This site on glutathione peroxidase asks a binder to handle charge and grease together: exposed arginines and glutamates need polar partners, while the aromatic, aliphatic and proline side chains among them need close packing. The binder is an antibody Fv.

Target sequence: MNMSDTNEKPTLPDHLSGNPRSPHFVEECFNHRIGIRLNGKERTDVEEYCISEGWVKIPSPKALDRRGQPILITLKGTVEAFYI

Starting design: VH: EVQLVESGGGLVQPGGSLRLSCAASGFTLGDFAMNWVRQAPGKGLEWVGEIDDEDDVITTHYAESVKGRFTISRDDSKNSLYLQMNSLKTEDTAVYYCARMEEPYPGYDDPWLYADPWGQGTTVTVSS VL: DIVMTQTPLSLSVTPGQPASISCKSSQSLNQFSRGAWLNWVLQKPGQSPQRLIYEASNRFSGVPDRFSGSGSGTDFTLKISRVEAEDVGVYYCMQNLKGRTFGQGTKLEIK

Predicted starting complex, target first:
């Protein structure tokens, strides 16, 4: 490894979770703001995505688990992820 | 009423051991992530560690300053949390709090948004 | 460990006047679209700590609206629009991205 390590944003992975305990959490990606589109529309409520499988996870509007956290629901569609 | 009560503090020599207890009432302790936080005399707050149930697997995480020396455990039948402290150092002298610190989700009316329960603390003094 | 740095460490305020506390983290605390992994905690004299703000800007229930949090990335601010006598204590920022780390604390006093 040399001093030429780029200041550029890492390539956003196919599968990314915003949960630090997830095996799909990639810390370096969150040094930047990340935008998500589902079927061409921007969403601001995404907690996890997978481009190749074509889904995002968002919080349920009302359903909570036993800890008071919203249950995540899966929405299928064409997923685009990008740095803002 | 939700309550946490710590006990087991005292005076111990460097290199010694001590076990702290935290008894919970008003909620099932095993349903939540539980934390130990300490405060040295005249100093700020320092997180010690947590115990949680992630997908029916008990996990623990510790601050680097205590890793390898401290062990968090719980006994669900007694609704109690424990901190086993080994190889104590003078810098471990502090008031030790147990706390339930859950993370609200913005825009939801979560049942624990009103306050984290914290105990009143128990004092550990490590001195020769 | 993520280092949290607060400024100022001490603040003396005339009642009714505003107060502002800065907190900087050694790495980004961003989430996707919502707030950051950043909390504000108050310890009043002789009391156990209590959280005031979660995810940088959201107040816990019962916390007066004169308290407001803001910021993202590595830079965060807690503001009190009009300081009252009951606001005396030590204020900590706390990250919860990797374990938990507190800032050094800011002691707020009434002058």
């Amino acid at each position: 490894m040399n001093m030429s390590d780029t200041n550029e944003k890492p390539t956003l992975p196919d599968h990314l979770s915003g949960n630090p305990r997830s095996p799909h959490f990639v810390e370096e990606c969150f040094n930047h703001r990340i935008g998500i589109r589902l079927n061409g529309k921007e969403r601001t409520d995404v907690e996890e995505y997978c481009i190749s499988e074509g889904w995002v996870k968002i919080p349920s509007p009302k359903a909570l688990d036993r800890r008071g956290q919203p249950i995540l629901i899966t929405l299928k569609g064409t997923v685009e992820a990008f740095y803002i | 009423e939700v309550q946490l009560v710590e006990s087991g503090g005292g005076l111990v020599q460097p290199g010694g051991s001590l076990r702290l207890s935290c008894a919970a009432s008003g909620f099932t302790l095993g349903d939540f992530a539980m934390n130990w936080v300490r405060q040295a005399p005249g100093k700020g707050l320092e997180w010690v560690g947590e115990i949680d149930d992630e997908d029916d697997v008990i996990t623990t995480h510790y601050a680097e300053s205590v890793k390898g020396r401290f062990t968090i455990s719980r006994d669900d039948s007694k609704n109690s949390l424990y901190l086993q402290m080994n190889s104590l150092k003078t810098e471990d002298t502090a008031v030790y709090y147990c706390a339930r610190m859950e993370e609200p989700y913005p825009g939801y009316d979560d049942p624990w948004l009103y306050a984290d329960p914290w105990g009143q603390g128990t004092t550990v003094t490590v001195s020769s | 460990d993520i280092v949290m740095t607060q400024t100022p460490l001490s603040l003396s305020v005339t009642p009714g006047q505003p107060a502002s506390i800065s907190c900087k983290s050694s790495q980004s605390l961003n989430q996707f679209s919502r707030g950051a992994w950043l909390n504000w905690v108050l310890q009043k004299p002789g009391q156990s700590p209590q959280r005031l703000i979660y995810e940088a800007s959201n107040r816990f229930s019962g916390v007066p609206d004169r308290f407001s949090g803001s910021g993202s990335g590595t830079d965060f601010t807690l503001k009190i629009s009009r300081v009252e006598a009951e606001d005396v204590g030590v204020y900590y920022c706390m990250q919860n991205l990797k374990g938990r780390t507190f800032g050094q604390g800011t002691k707020l006093e009434i002058k």

Heavy and light chain residues carry the prefixes H: and L:, target residues have none, and numbering is sequential along each chain. Structures and effects on binding are all computed rather than measured, each verdict reflecting how a structure prediction model rates the interface. Every design is built on, and compared with, the best so far, called the incumbent.

## Design 1: CDR-L1

L:serine 28 to phenylalanine, L:phenylalanine 32 to tyrosine and L:arginine 34 to serine come together. L:Ser28 hydrogen-bonds to the Phe30 backbone, L:Phe32 fills a largely hydrophobic pocket including Leu16, Phe30, Ile36 and Tyr49, and L:Arg34 forms a salt bridge with Glu47.

Carrying these mutations, the modelled complex appears far less stable than the incumbent. No reliable pose emerges, so contacts cannot apportion the blame.

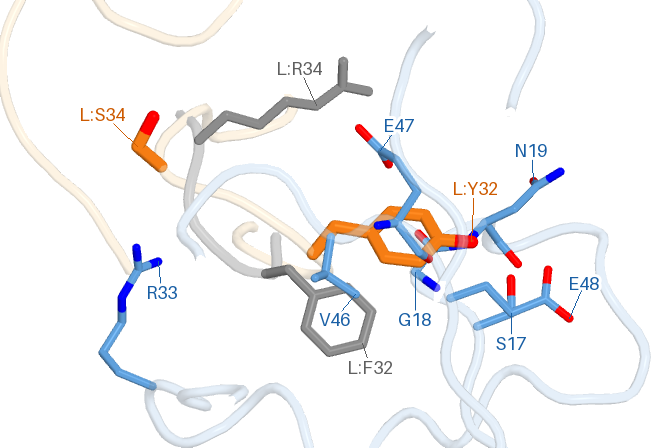
L:phenylalanine 32 to tyrosine and L:arginine 34 to serine are overlaid on the earlier pose near Ser17, Gly18 and Glu47, with old side chains gray, new ones orange and target residues blue. Only one of the repeated predictions is pictured each time, with dashes for its possible hydrogen bonds; some don't hold up in repeat predictions, and the text doesn't count them.

## Design 2: CDR-H3 and CDR-L1

The mutations are H:glutamate 102 to glutamine, H:glutamate 103 to histidine and L:arginine 34 to glutamine. H:Glu102 grazes Arg67, H:Glu103 has a backbone hydrogen bond to Gln69, and L:Arg34 pairs with Glu47.

In silico, the set should not alter affinity, and the incumbent stays. H:His103 keeps the Gln69 bond, while L:Gln34 trades the salt bridge for a backbone hydrogen bond to Arg33. Arg67 gains packing from H:Phe32 but loses its bond to H:Trp112, so gains and losses may cancel.

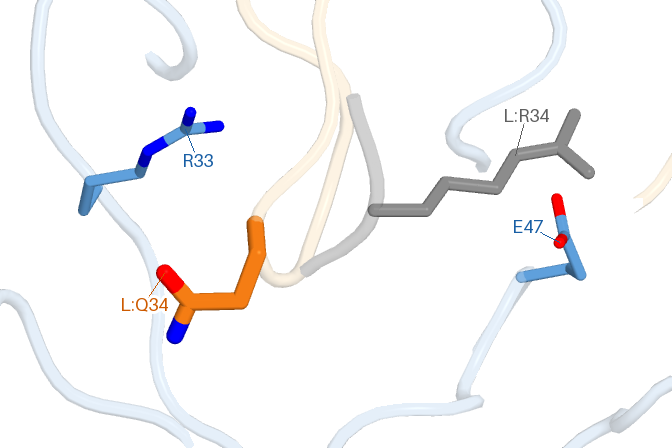
L:arginine 34 to glutamine is shown with Arg33 and Glu47.

## Design 3: H:Glu103

H:glutamate 103 to threonine changes only the CDR-H3 residue whose backbone bonds to Gln69.

Introducing it increases predicted affinity, making this the incumbent. The bond is unchanged, so contacts do not explain the gain; a short, branched side chain may suit the loop's shape.

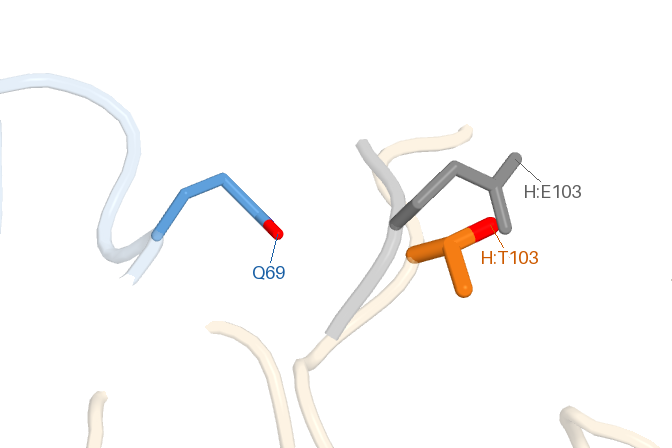
H:glutamate 103 to threonine appears beside Gln69.

## Design 4: L:Phe32

L:phenylalanine 32 to tryptophan enlarges the ring in the pocket around Leu16, Phe30 and Ile36.

When it enters the incumbent, computed binding weakens, and it is dropped. Tryptophan retains the old partners and adds Val46, but its rigid bulk probably fits them less comfortably.

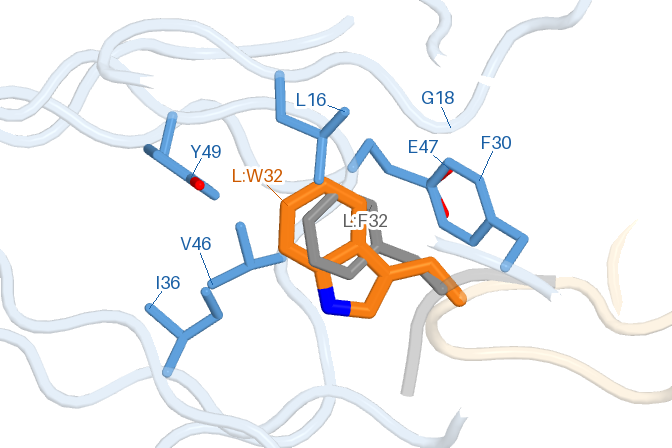
L:phenylalanine 32 to tryptophan sits among Leu16, Phe30, Ile36, Val46 and Tyr49.

## Design 5: H:Tyr105

H:tyrosine 105 to phenylalanine removes a hydroxyl from CDR-H3. The tyrosine hydrogen-bonds to Glu47 and rests against Glu47, Pro59 and Pro70.

With this mutation, the predicted complex looks less stable than the incumbent. The ring still covers the prolines but leaves Glu47, suggesting that the hydroxyl ties it to that carboxylate.

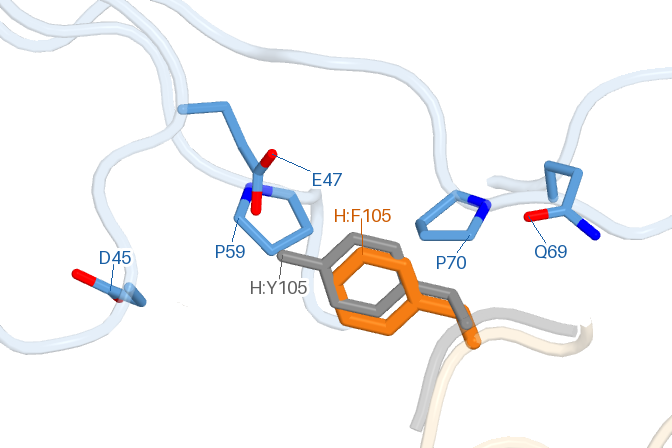
H:tyrosine 105 to phenylalanine is drawn with Glu47, Pro59 and Pro70.

## Design 6: H:Tyr105 again

H:tyrosine 105 to valine removes both the hydroxyl that meets Glu47 and the ring that covers the prolines.

By computation, this should lower affinity, so tyrosine remains. Valine reaches only Pro70, and the salt bridge from L:Arg34 to Glu47 also disappears. Tyrosine may help position Glu47 for the light chain.

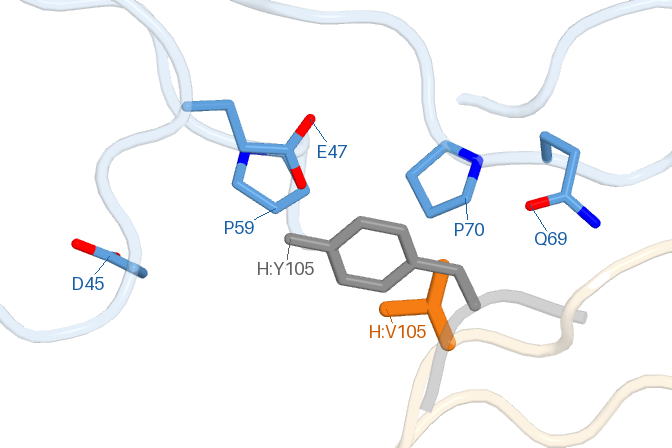
H:tyrosine 105 to valine is drawn with Glu47, Pro59 and Pro70.

## Design 7: H:Pro104

H:proline 104 to tryptophan replaces a CDR-H3 residue that only brushes Gln69.

The mutation decreases predicted affinity and is set aside. Tryptophan merely skims Gly68, so it likely gives up proline's restraint on the loop for little packing in return.

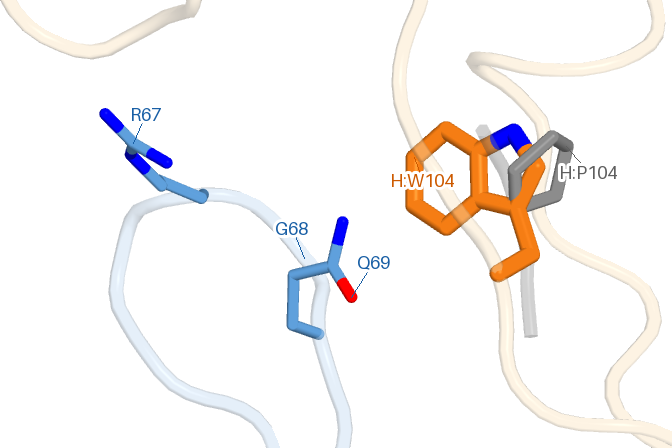
H:proline 104 to tryptophan appears near Arg67, Gly68 and Gln69.

## Design 8: CDR-H1, CDR-L1 and CDR-L3

This design combines H:aspartate 31 to asparagine, L:phenylalanine 32 to methionine and L:leucine 97 to phenylalanine. In the incumbent, H:Asp31 has a salt bridge with Arg66 and a backbone bond to Arg67, L:Phe32 occupies the pocket, and L:Leu97 lies against Pro20.

With these introduced, modelled binding improves, and all are carried forward. H:Asn31 hydrogen-bonds to Arg66, L:Met32 keeps the pocket contacts except Ile34, and L:Phe97 adds Phe25 and Glu27, although L:Gln27 loses its bond to Glu27. Broader aromatic packing or methionine's flexibility could help, but neither is isolated.

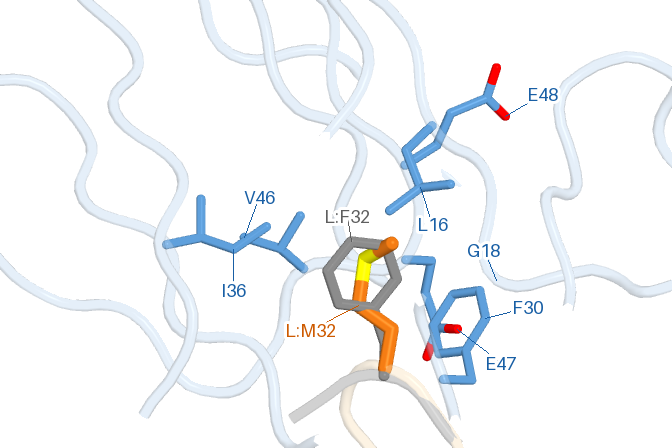
L:phenylalanine 32 to methionine sits among Leu16, Phe30, Ile36 and Glu47.

## Design 9: H:Asp52

H:aspartate 52 to phenylalanine replaces a CDR-H2 carboxylate that bridges Arg21 and Arg67.

Carrying it, the computed complex appears much less stable than the incumbent. The ring leans on Arg67, but the salt bridges are gone, and among other shifts H:Tyr105 loses Glu47. A bulky neutral group between these arginines probably leaves their charge poorly balanced and disturbs the wider fit.

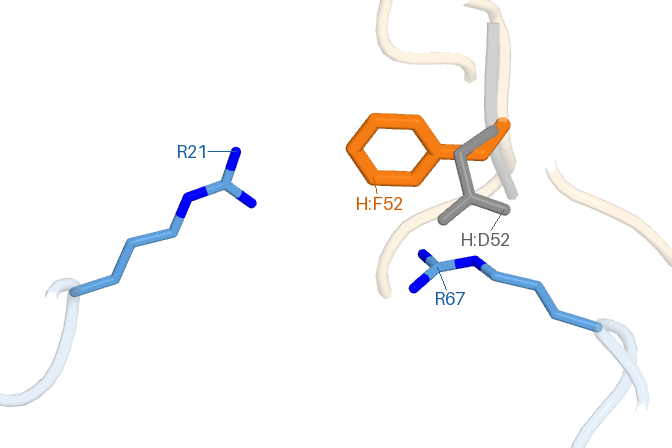
H:aspartate 52 to phenylalanine is shown with Arg21 and Arg67, the old binder overlaid on the new pose.

## Design 10: CDR-H1, CDR-H2 and CDR-L1

H:asparagine 31 to glutamate accompanies H:aspartate 53 to tyrosine and L:serine 33 to histidine. H:Asn31 hydrogen-bonds to Arg66, H:Asp53 makes a backbone bond to Arg67, and L:Ser33 touches Thr44 and bonds to the Val46 backbone.

In silico, these should lower affinity, and none is kept. L:His33 adds packing on Asp45 and Val46, but H:Glu31 lacks the Arg66 hydrogen bond and H:Tyr53 scarcely reaches Arg67. The polar losses may outweigh the added packing.

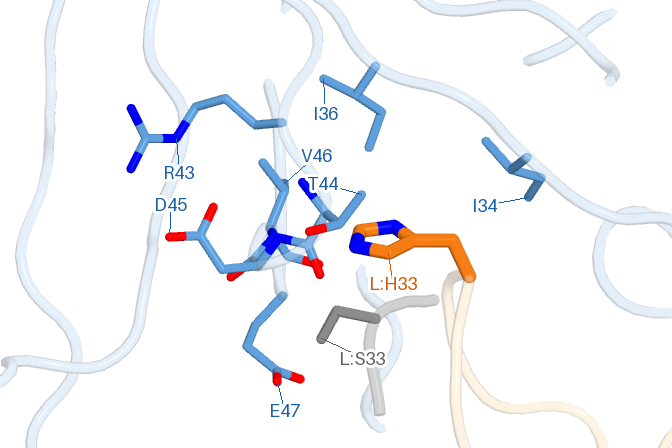
L:serine 33 to histidine appears with Thr44, Asp45 and Val46.

## Design 11: H:Asp110

H:aspartate 110 to asparagine neutralizes a CDR-H3 residue in faint contact with Leu64 and Gly68.

Introducing it raises predicted affinity, giving a new incumbent. The contacts stay faint and offer no explanation, though a neutral amide may be cheaper to desolvate beside these uncharged residues.

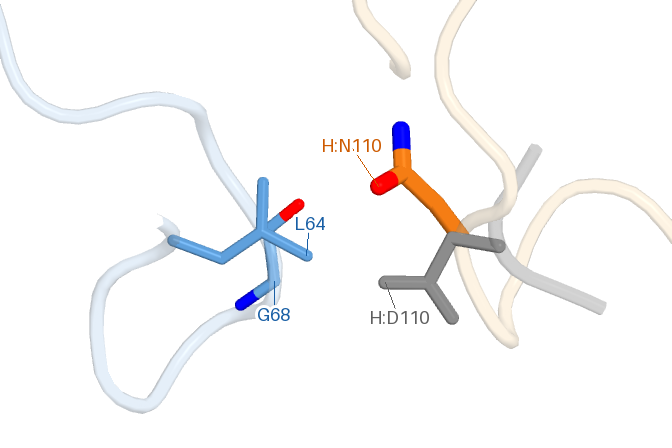
H:aspartate 110 to asparagine is shown near Leu64 and Gly68.

## Design 12: H:Asp109

H:aspartate 109 to proline alters a CDR-H3 position with no persistent target contact.

When it is added, expected binding is essentially unchanged, and aspartate stays. Proline makes no lasting contact either, and the loop seems to tolerate it.

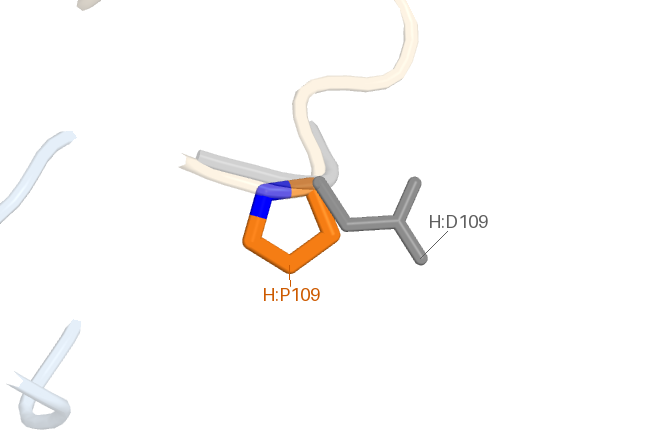
H:aspartate 109 to proline has no target residue near enough to draw.

## Design 13: CDR-H3 and CDR-L1

Here H:threonine 103 to histidine joins H:tyrosine 108 to glutamine and L:serine 33 to tyrosine. H:Thr103 bonds to Gln69, H:Tyr108 covers Pro59 and Pro70 and bonds to the Ser60 backbone, and L:Ser33 meets Thr44, Asp45 and Val46.

With these mutations, the modelled complex looks far less stable than the incumbent. The bonds to Gln69, Ser60 and Val46 vanish, and H:Gln108 packs only against Pro70. L:Tyr33 finds new hydrogen bonds with Ile34 and Glu42, while L:Met32 leaves Ser17 and Gly18. CDR-L1 may be displaced, but the heavy chain mutations could also contribute.

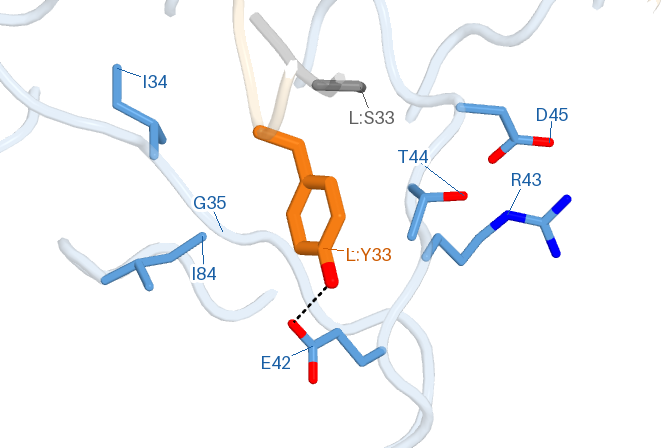
L:serine 33 to tyrosine is drawn with Ile34, Glu42, Thr44 and Ile84.

## Design 14: H:Asn110

H:asparagine 110 to serine shortens the side chain that skims Leu64 and Gly68.

By computation, affinity should be unaffected, so asparagine stays. Serine settles against Gly68. The tie fits the idea that losing aspartate's charge matters more here than having an amide.

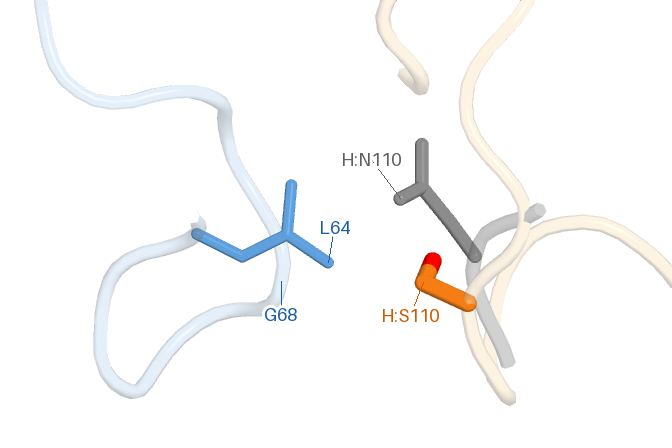
H:asparagine 110 to serine is shown near Leu64 and Gly68.

## Design 15: The flanks of CDR-H3

The mutations are H:methionine 101 to leucine, H:tryptophan 112 to serine and H:tyrosine 114 to glutamine. Of these residues only H:Trp112 steadily meets the target, lying against Arg67 and Gly68 and bonding to the Arg67 backbone.

Introducing the set increases predicted affinity, and it becomes the incumbent. None of the new residues holds a target contact, while H:Glu102 exchanges a salt bridge with Arg67 for a hydrogen bond to Gln69. The benefit may be indirect, through how the loop sits, and belongs to no identifiable single mutation.

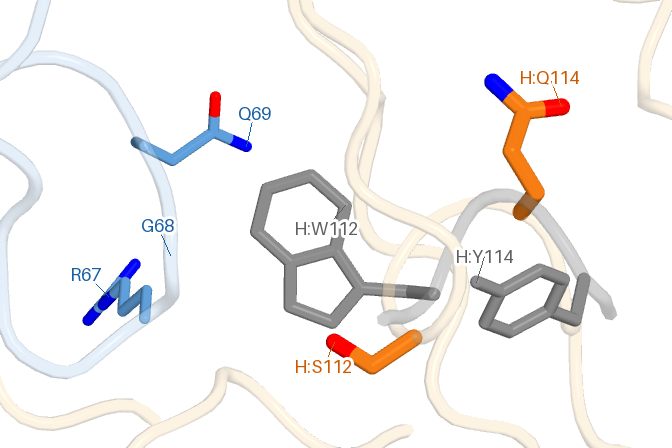
H:tryptophan 112 to serine and H:tyrosine 114 to glutamine appear with Arg67, Gly68 and Gln69.

## Design 16: H:Tyr108

H:tyrosine 108 to isoleucine replaces a CDR-H3 residue that spans Pro59, Ser60, Pro61 and Pro70 and bonds to the Ser60 backbone.

When it enters the incumbent, computed binding is about the same, and tyrosine is retained. Isoleucine touches only Pro70, and H:Asp52 loses its salt bridge with Arg21. The contacts do not explain why so little changes.

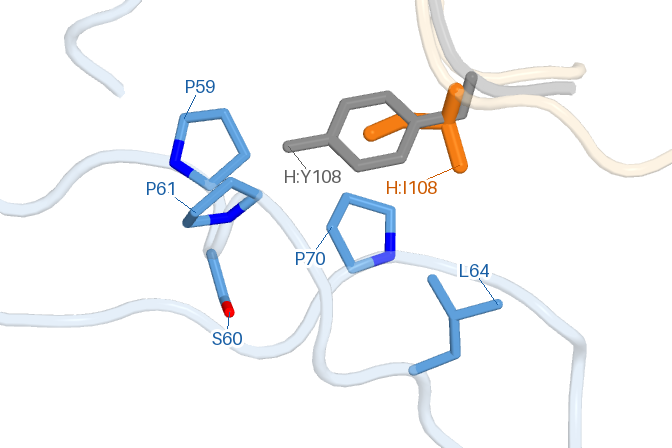
H:tyrosine 108 to isoleucine is drawn with Pro59, Ser60, Pro61 and Pro70.

## The resulting binder

Design 15 is the best overall, with a confidently modelled interface and far better predicted binding than the start. Its new residues are H:Asn31, H:Leu101, H:Thr103, H:Asn110, H:Ser112, H:Gln114, L:Met32 and L:Phe97.

Final design: VH: EVQLVESGGGLVQPGGSLRLSCAASGFTLGNFAMNWVRQAPGKGLEWVGEIDDEDDVITTHYAESVKGRFTISRDDSKNSLYLQMNSLKTEDTAVYYCARLETPYPGYDNPSLQADPWGQGTTVTVSS VL: DIVMTQTPLSLSVTPGQPASISCKSSQSLNQMSRGAWLNWVLQKPGQSPQRLIYEASNRFSGVPDRFSGSGSGTDFTLKISRVEAEDVGVYYCMQNFKGRTFGQGTKLEIK

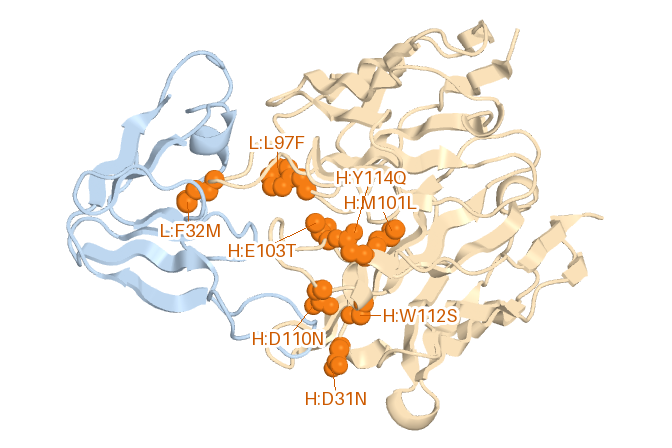
The whole final complex shows the target in pale blue, the binder in pale orange and side chains changed from the start as orange spheres.

The predictions favor an acidic CDR-H2, with H:Glu50, H:Asp52 and H:Glu54 facing Arg21 and H:Asp52 also reaching Arg67. They favor tyrosine at H:105, its ring on Pro59 and Pro70 and its hydroxyl on Glu47, with proline before it. Elsewhere in CDR-H3 they prefer threonine to glutamate at H:103 and a small, neutral polar residue at H:110, while H:108 tolerates isoleucine and H:109 proline.

On the light chain, the models favor methionine or phenylalanine in the pocket at L:32. Support for phenylalanine at L:97, a small residue at L:33 and slimmer CDR-H3 flanks comes only from combined mutations. The predictions argue against tryptophan at L:32 or H:104, phenylalanine in place of H:Asp52, and removing the hydroxyl of H:Tyr105.